The site on this Streptomyces cupin domain protein posed a mixed chemical problem. It consisted mostly of loops, where acidic and basic side chains lay among small residues that offered little more than backbone. An antibody Fv had to accommodate both kinds of charge while fitting an irregular surface.

Target: MRGIRLALLCLAAAAATAPSAATAPSAATATPGHGVSAVELAAGVSRQGIRASLDERAEVTVREVTIAPGGATGWHYHRGPLLVVVKSGFLTEYVYDAKRNRCRLVANSRGQSFVEPHGPENVHIGLNRGARPVVLYASYILPVGSALAIDAPAPPRTARDCPRV

Starting Fv: VH: EVQLQQSGPELVKPGASVKMSCKASGYTFTDHRMHWVKQKPGQGLEWIGFITLSSGNAKYNEKFKGKATLTSDKSSSTAYMELSSLTSKDSAVYYCAREKWSSPNLKYWGQGTTLTVSS VL: DVLMTQTPLSLPVSLGDQASISCRSSQSLQDKFGVNFLEWYLQKPGQSPKLLIYKASNRASGVPDRFSGSGSGTDFTLKISRVEAEDLGVYYCFQSLQLPRTFGGGTKLEIK

Predicted complex (target, then binder):
Amino acid sequence: MRGIRLALLCLAAAAATAPSAATAPSAATATPGHGVSAVELAAGVSRQGIRASLDERAEVTVREVTIAPGGATGWHYHRGPLLVVVKSGFLTEYVYDAKRNRCRLVANSRGQSFVEPHGPENVHIGLNRGARPVVLYASYILPVGSALAIDAPAPPRTARDCPRV
Amino acid sequence: EVQLQQSGPELVKPGASVKMSCKASGYTFTDHRMHWVKQKPGQGLEWIGFITLSSGNAKYNEKFKGKATLTSDKSSSTAYMELSSLTSKDSAVYYCAREKWSSPNLKYWGQGTTLTVSS
Amino acid sequence: DVLMTQTPLSLPVSLGDQASISCRSSQSLQDKFGVNFLEWYLQKPGQSPKLLIYKASNRASGVPDRFSGSGSGTDFTLKISRVEAEDLGVYYCFQSLQLPRTFGGGTKLEIK
Repeated sequence: MRGIRLALLCLAAAAATAPSAATAPSAATATPGHGVSAVELAAGVSRQGIRASLDERAEVTVREVTIAPGGATGWHYHRGPLLVVVKSGFLTEYVYDAKRNRCRLVANSRGQSFVEPHGPENVHIGLNRGARPVVLYASYILPVGSALAIDAPAPPRTARDCPRV
Repeated sequence: EVQLQQSGPELVKPGASVKMSCKASGYTFTDHRMHWVKQKPGQGLEWIGFITLSSGNAKYNEKFKGKATLTSDKSSSTAYMELSSLTSKDSAVYYCAREKWSSPNLKYWGQGTTLTVSS
Repeated sequence: DVLMTQTPLSLPVSLGDQASISCRSSQSLQDKFGVNFLEWYLQKPGQSPKLLIYKASNRASGVPDRFSGSGSGTDFTLKISRVEAEDLGVYYCFQSLQLPRTFGGGTKLEIK
């Protein structure tokens, strides 16, 4: 699919007879902000380029998610993409590939970011196999009114490389 | 086991307000949506709205906007519903029900709070 | 709003009979991935509703296999293959795709 860029050639016919200006704007001077404060919640770098889109009205929900040592999310999928930052710990994720009847392992640790693909063909489980909590900041980009996740069956017992939970 | 304990029955006069509670226990996550459902005597179920306990963000059925106000206290895992400007039409049993973080279905239900608005 | 219409309103049965309850919605309950966000609940007298079926056909944990759900889009059916006394009560369909969430009007399953 190709995005259509609207290139509008704007020819501004400026016929302003301005009075002589004694002052030029200072283009090098920044406009200072005031009354603004901010705290960085988490930051991460992705291994690949980031692309996340939803072609309908979305509800964007940001969550801090904690997975205790030995914890697991259960098998699920989402109705839209997630943008995730790992704030601390080591997240082990298995994604079921139904065409190959096999899971693949994806690992992300503190300082990493990723997009979680969505839809029922992208069933996955998140695990904490470490001794410390995993803390994530996740942006859920979902159709309005969606549950944040949708339960899915575990992969078939015949599936290769899938975790037992 | 997840349990939802609702506050006791209320008998109130028309024009008053009432605030009822729903306390969740038996699990370690506070990150879920609490739904509220109305049932008039001998009648069916009507969805009021939900609130996310961790953030206090609420969604309402338009029919109940201005009538119901949903709030939460995440430190006590308690959701609240306030009903204002009460009339006899508000007499009903009110249920809370919990959505799992991984499912939109309402797996866990409170026992219900009976509201009687006597004229 | 999504209107949910259940039929019949009352369903008298003998124990051991098969029962069938219909739910129709005014809009499709199927999302762009083909998943149907239709649930069935049972409310026994004096009790809170309990989840029976989710995603149109999946039985909730602890629900006997005599309960089955089927259908897609706008037409859904709950079947009970052999009615037992514990199955009596009011059955509600519920859609969880759109806001506001909406219930059907209910179907009372009762002994003849």

Structures and effects on binding were all computed, and none was measured. Numbering runs sequentially along each chain rather than by an antibody scheme, and binder residues are marked VH or VL. Each design was built on the incumbent, the best so far, and compared with it.

Design 1, VL L97F in CDR-L3, was predicted to be deleterious. The leucine had only grazed target R79 and V144, whereas the phenylalanine packed against R79 and hydrogen-bonded to it through its backbone. These added contacts did not explain the setback.

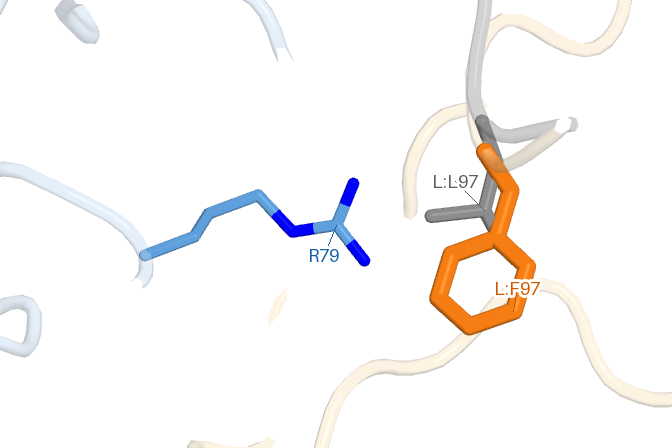
VL L97F beside target R79, with the old side chain gray, the new one orange and the target blue. The close-ups each come from a single predicted structure, whose polar contacts are dashed; a bond that most other predictions lack is treated as absent in the text.

VL Q30L in CDR-L1 was predicted to be neutral in design 2. Neither side chain made lasting contact with the target, which probably explained the indifference to polarity here. The starting Fv remained the incumbent.

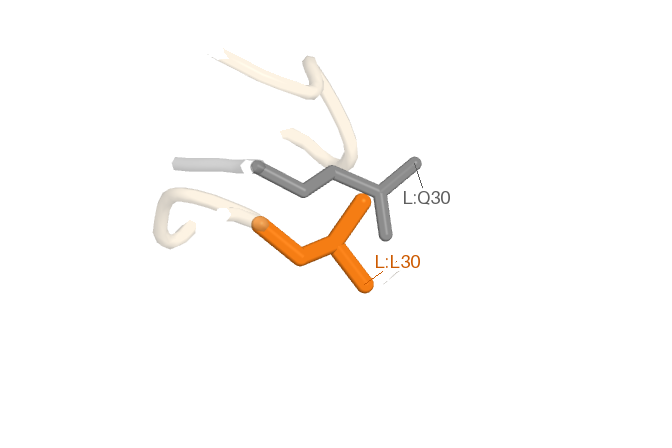
VL Q30L, with no target residue near enough to show.

Design 3 paired VH T28D in CDR-H1 with VH T52S in CDR-H2 and outperformed the incumbent in silico. Neither position engaged the target steadily before or after, and VL K55 lost its packing against target I150. The contacts offered no reason for the gain, and neither substitution could be credited alone. Both were carried forward.

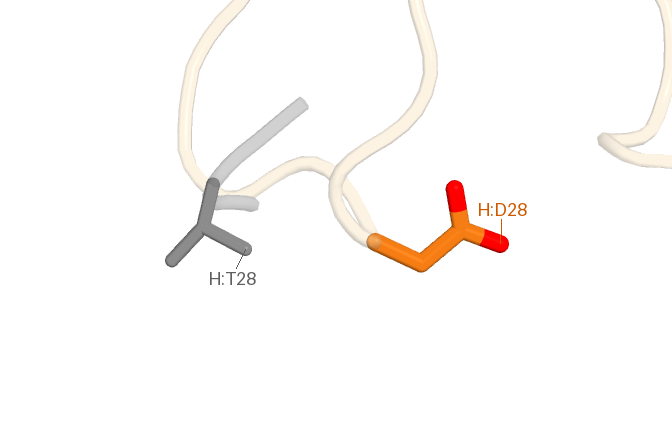
VH T28D, with the old binder overlaid on the new pose and no target residue in range.

In design 4, VH R33N in CDR-H1 and VH S103A in CDR-H3 were together predicted to destabilize the complex. The shorter asparagine gave up the arginine's hydrogen bond to the backbone of target S146. The alanine, like the serine before it, only brushed the loop around target A149. New packing of VL V35 on target P120 evidently did not compensate, and either substitution could have been responsible.

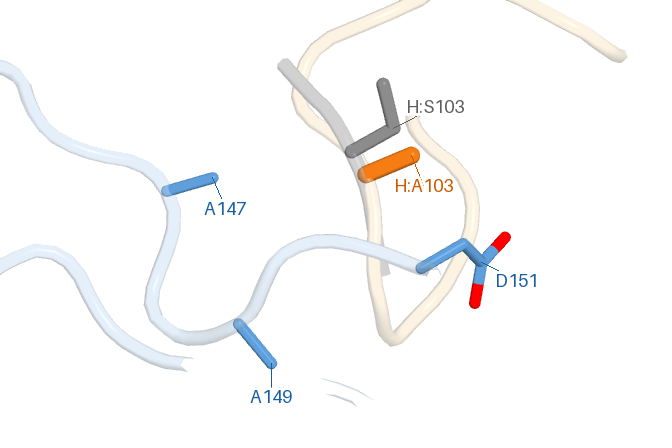
VH S103A with target A147, A149 and D151.

Design 5 combined VH R33K with VL Q30L and was predicted to be beneficial. The lysine kept the positive charge but only skimmed target S146, so the arginine's hydrogen bond was dispensable. VL L30 still had no steady partner, while VH W101 gained packing on target L148. Since VL Q30L had been neutral on the starting Fv, the lysine was the likelier contributor, though it was never tested alone. Both substitutions joined the incumbent.

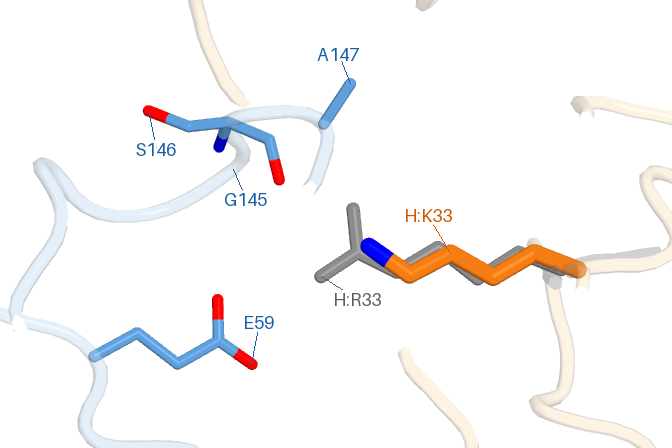
VH R33K with target E59, G145, S146 and A147.

With VH S102E in CDR-H3, design 6 underperformed in silico. The serine had packed on target A149 and formed two hydrogen bonds with target D151, one of them between backbones. The glutamate kept only that backbone bond. The VH K100 salt bridge to D151 also disappeared, as did the hold of VH W101 on target L148. Placing one carboxylate beside another plausibly unsettled the loop, despite new contacts from VH S103 and P104.

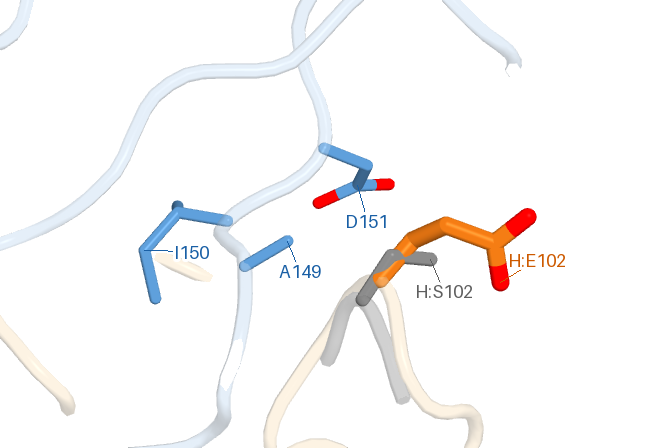
VH S102E with target A149, I150 and D151.

Design 7, carrying VH K33Y and VH S102N, was predicted to be deleterious. Both new side chains packed on target L148, and the asparagine's backbone paired with L148 and A149 instead of D151. VH W101 lost those same backbone bonds and its L148 packing. This suggested that CDR-H3 had slipped out of register, a cost apparently not repaid by gains such as a salt bridge from VL K32 to target E56.

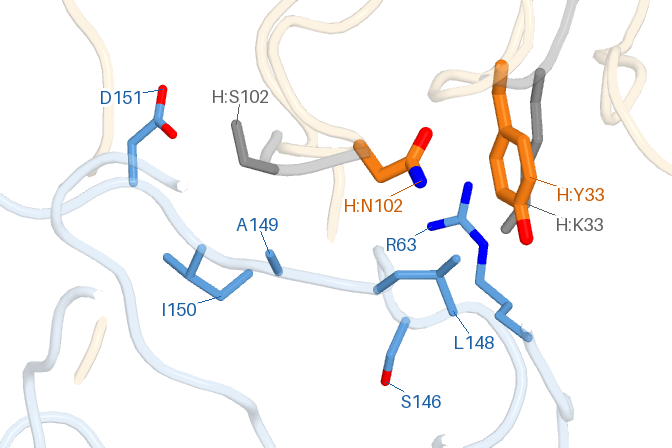
VH S102N and VH K33Y with target R63, S146, L148, A149, I150 and D151.

VH S102T and the CDR-L3 substitution VL R101N, in design 8, were predicted to destabilize the complex severely. The threonine preserved the serine's contacts and added packing on target H76, but the asparagine lost the arginine's hydrogen bond to the backbone of target G145. VH W101 again lost its backbone bonds to target L148 and A149. The shortened reach in VL or the extra methyl group in VH could each have contributed.

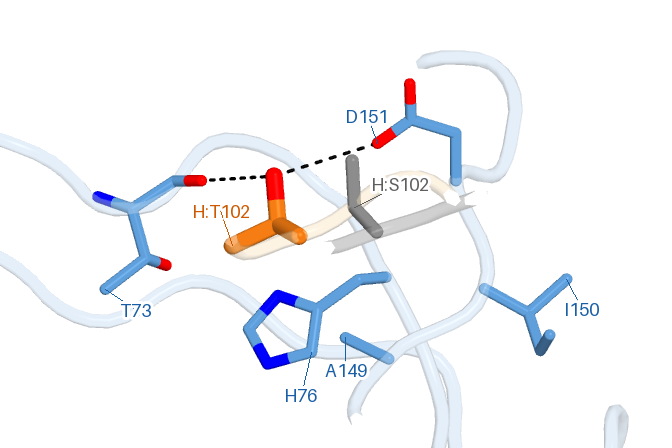
VH S102T with target T73, H76, A149, I150 and D151.

Design 9, VL F37I in CDR-L1, underperformed by a wide margin in silico. The phenylalanine had packed against both target R79 and I150, bridging two loops, whereas the isoleucine barely reached I150. VH W101 also came away from target H76 and L148. Hydrophobicity alone seemed insufficient here, probably because a flat ring reaches farther and can lie against an arginine.

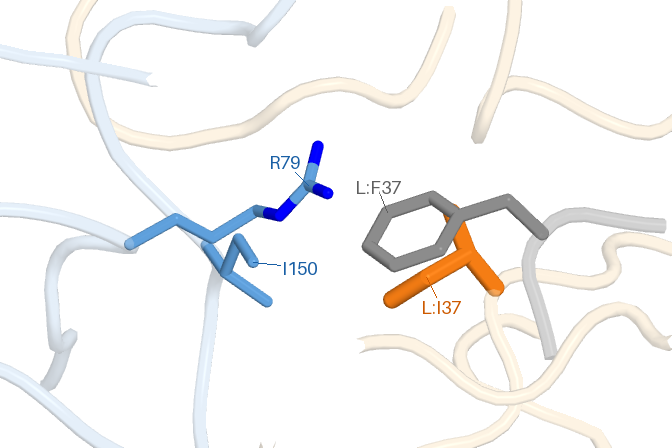
VL F37I with target R79 and I150.

In design 10, VL D31V in CDR-L1 was predicted to be strongly deleterious. The aspartate had packed on target R79 and formed a salt bridge with it. Valine could offer no countercharge, and the complex could no longer be modelled reliably. This single substitution pointed to the charge pair as an anchor.

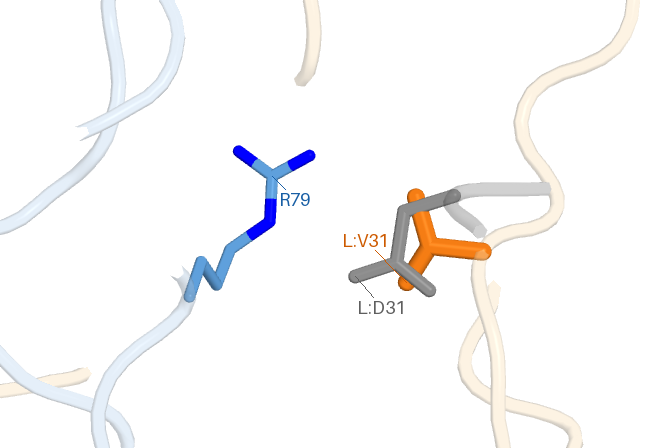
VL D31V near target R79, with the variant overlaid on the incumbent's pose.

Design 11 joined VH S103V to VL L99T in CDR-L3 and fell far below the incumbent in silico. The serine had lightly touched target A147, A149 and D151, and the leucine had packed on target G145. Branched valine might have crowded the loop, or threonine might have been too short and polar to cover the glycine. No dependable pose emerged to test either idea.

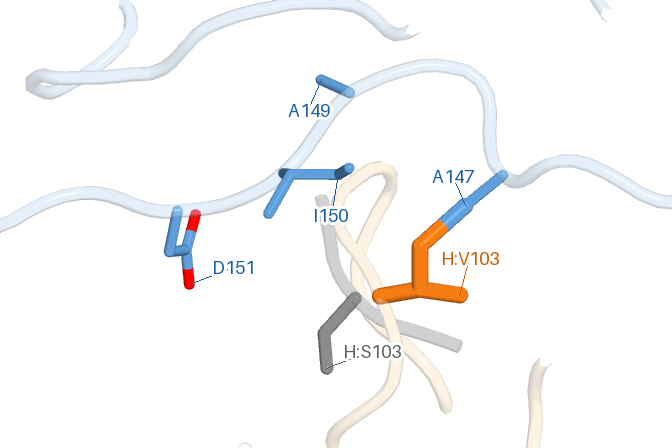
VH S103V with target A147, A149, I150 and D151.

For design 12, VH K59N in CDR-H2 and VL D31Y were predicted to destabilize the complex greatly. Two salt bridges were removed, the lysine's to target E59 and the aspartate's to target R79. The asparagine merely grazed target V144, while the tyrosine packed on R79 and P120. The pose shifted, and VH W101 and S102 lost packing. Added aromatic contact apparently could not replace the paired charges.

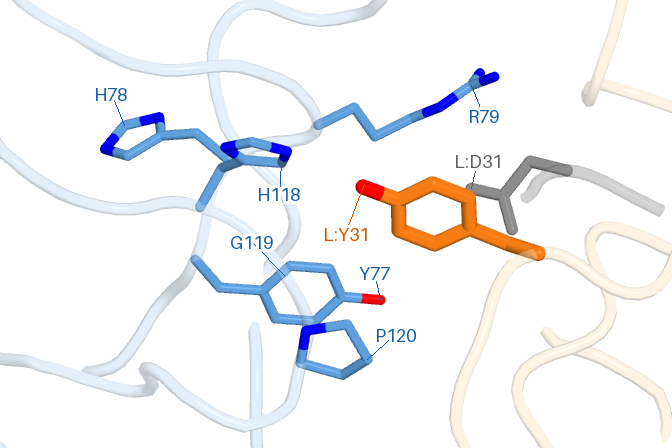
VL D31Y with target Y77, H78, R79, H118, G119 and P120.

Design 13, VH W101V in CDR-H3, was predicted to be highly deleterious. The tryptophan had spread across target T73, H76, L148 and A149. The valine retained both backbone hydrogen bonds, to L148 and A149, but packed only on L148. Backbone pairing therefore seemed inadequate without the broad indole surface.

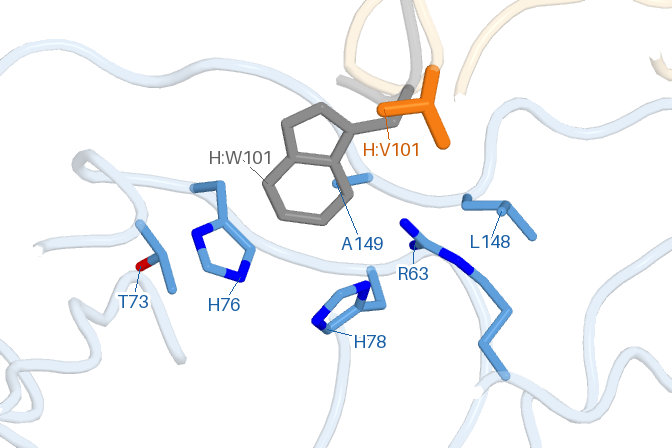
VH W101V with target R63, T73, H76, H78, L148 and A149.

Design 14 changed CDR-H3 twice, with VH S102N and VH P104G, and underperformed badly in silico. The asparagine packed on target A149 but lost both hydrogen bonds to target D151, and the glycine kept little of the proline's contact with target A147. VH W101 lost its backbone pairing too. Exchanging rigid proline for flexible glycine might have loosened the loop, but its share could not be separated from the asparagine's.

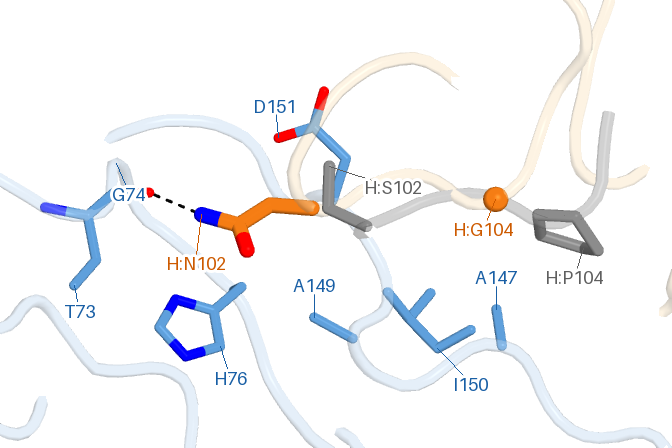
VH S102N and VH P104G with target T73, G74, H76, A147, A149, I150 and D151.

VH S103N with VL D31N, design 15, was predicted to be severely destabilizing. The first substitution enlarged a residue lying beside target A147, A149 and D151. The second kept the aspartate's shape but removed the charge facing target R79. No trustworthy pose was found, consistent with a need for that charge, although the VH change could also have mattered.

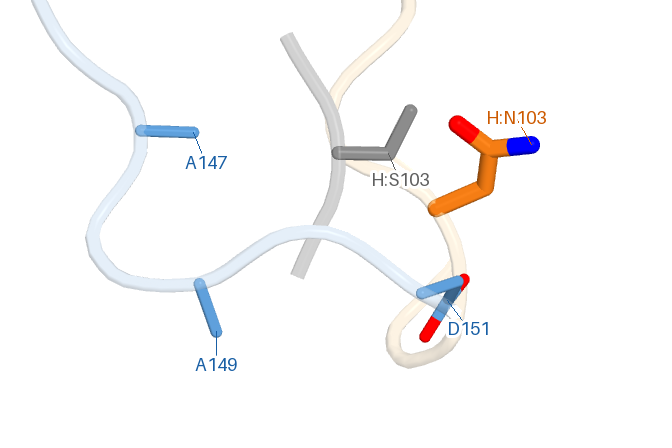
VH S103N near target A147, A149 and D151, with the variant overlaid on the incumbent's pose.

Design 16, VH E99Q in CDR-H3, was predicted to stabilize the complex. Both residues only brushed target A147, so the contacts did not account for the improvement. One possibility was that a neutral amide was easier to bury than a carboxylate with no partner on the target. This design became the incumbent.

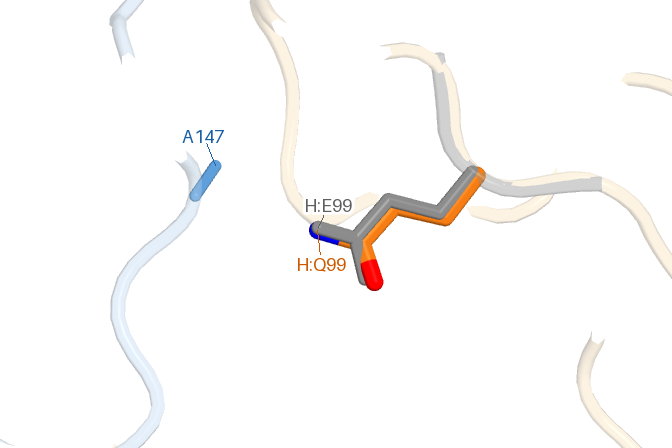
VH E99Q with target A147.

In design 17, VL D31G and VL V35I, both in CDR-L1, were predicted to be markedly deleterious. The glycine lost the salt bridge and packing with target R79, while the isoleucine touched target Y77 as lightly as the valine had. The missing aspartate was the more probable cause, in line with every other replacement there.

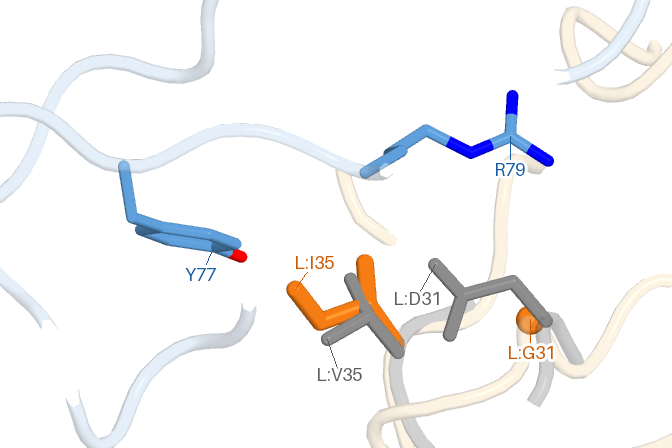
VL D31G and VL V35I with target Y77 and R79.

Design 16 was the best overall and far outperformed the starting Fv in silico, with a confidently modelled interface. It carried VH T28D, R33K, T52S and E99Q, together with VL Q30L.

Best Fv: VH: EVQLQQSGPELVKPGASVKMSCKASGYDFTDHKMHWVKQKPGQGLEWIGFISLSSGNAKYNEKFKGKATLTSDKSSSTAYMELSSLTSKDSAVYYCARQKWSSPNLKYWGQGTTLTVSS VL: DVLMTQTPLSLPVSLGDQASISCRSSQSLLDKFGVNFLEWYLQKPGQSPKLLIYKASNRASGVPDRFSGSGSGTDFTLKISRVEAEDLGVYYCFQSLQLPRTFGGGTKLEIK

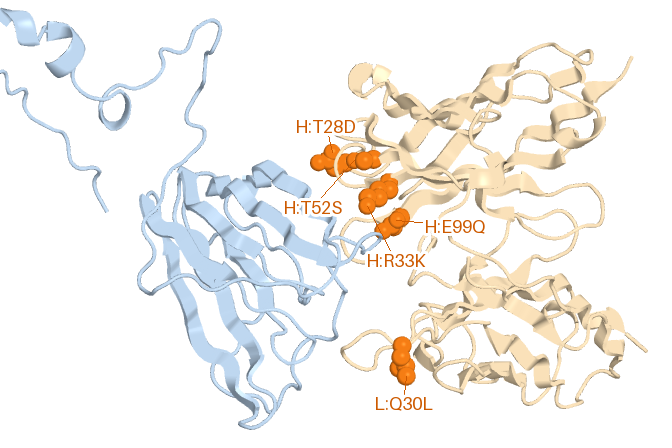
The final complex, with the target pale blue, the binder pale orange and the substituted side chains as orange spheres.

The predictions favored a binder that surrounded target R79 with an acid at VL 31 and an aromatic ring at VL 37, which also reached target I150. Along target L148 to D151, they favored CDR-H3 backbone pairing, supported by a large aromatic at VH 101 and a small hydroxyl at VH 102. The best design also kept VH S103, VH P104, VL L99 and VL R101 against the loop spanning target G145 to A149, although these were only changed in pairs. Several contacts were never probed directly: the salt bridges from VH D31 to target R63 and from VH K100 to target D151, and the packing of VL F33 on target R79 and H118 to P120.

The predicted gains came from positions with little direct contact, including a neutral amide at VH 99 and possibly lysine at VH 33. The predictions argued against removing the charge opposite target R79, trimming the aromatics at VH 101 or VL 37, placing an acid at VH 102 beside target D151, or adding bulk at VL 97.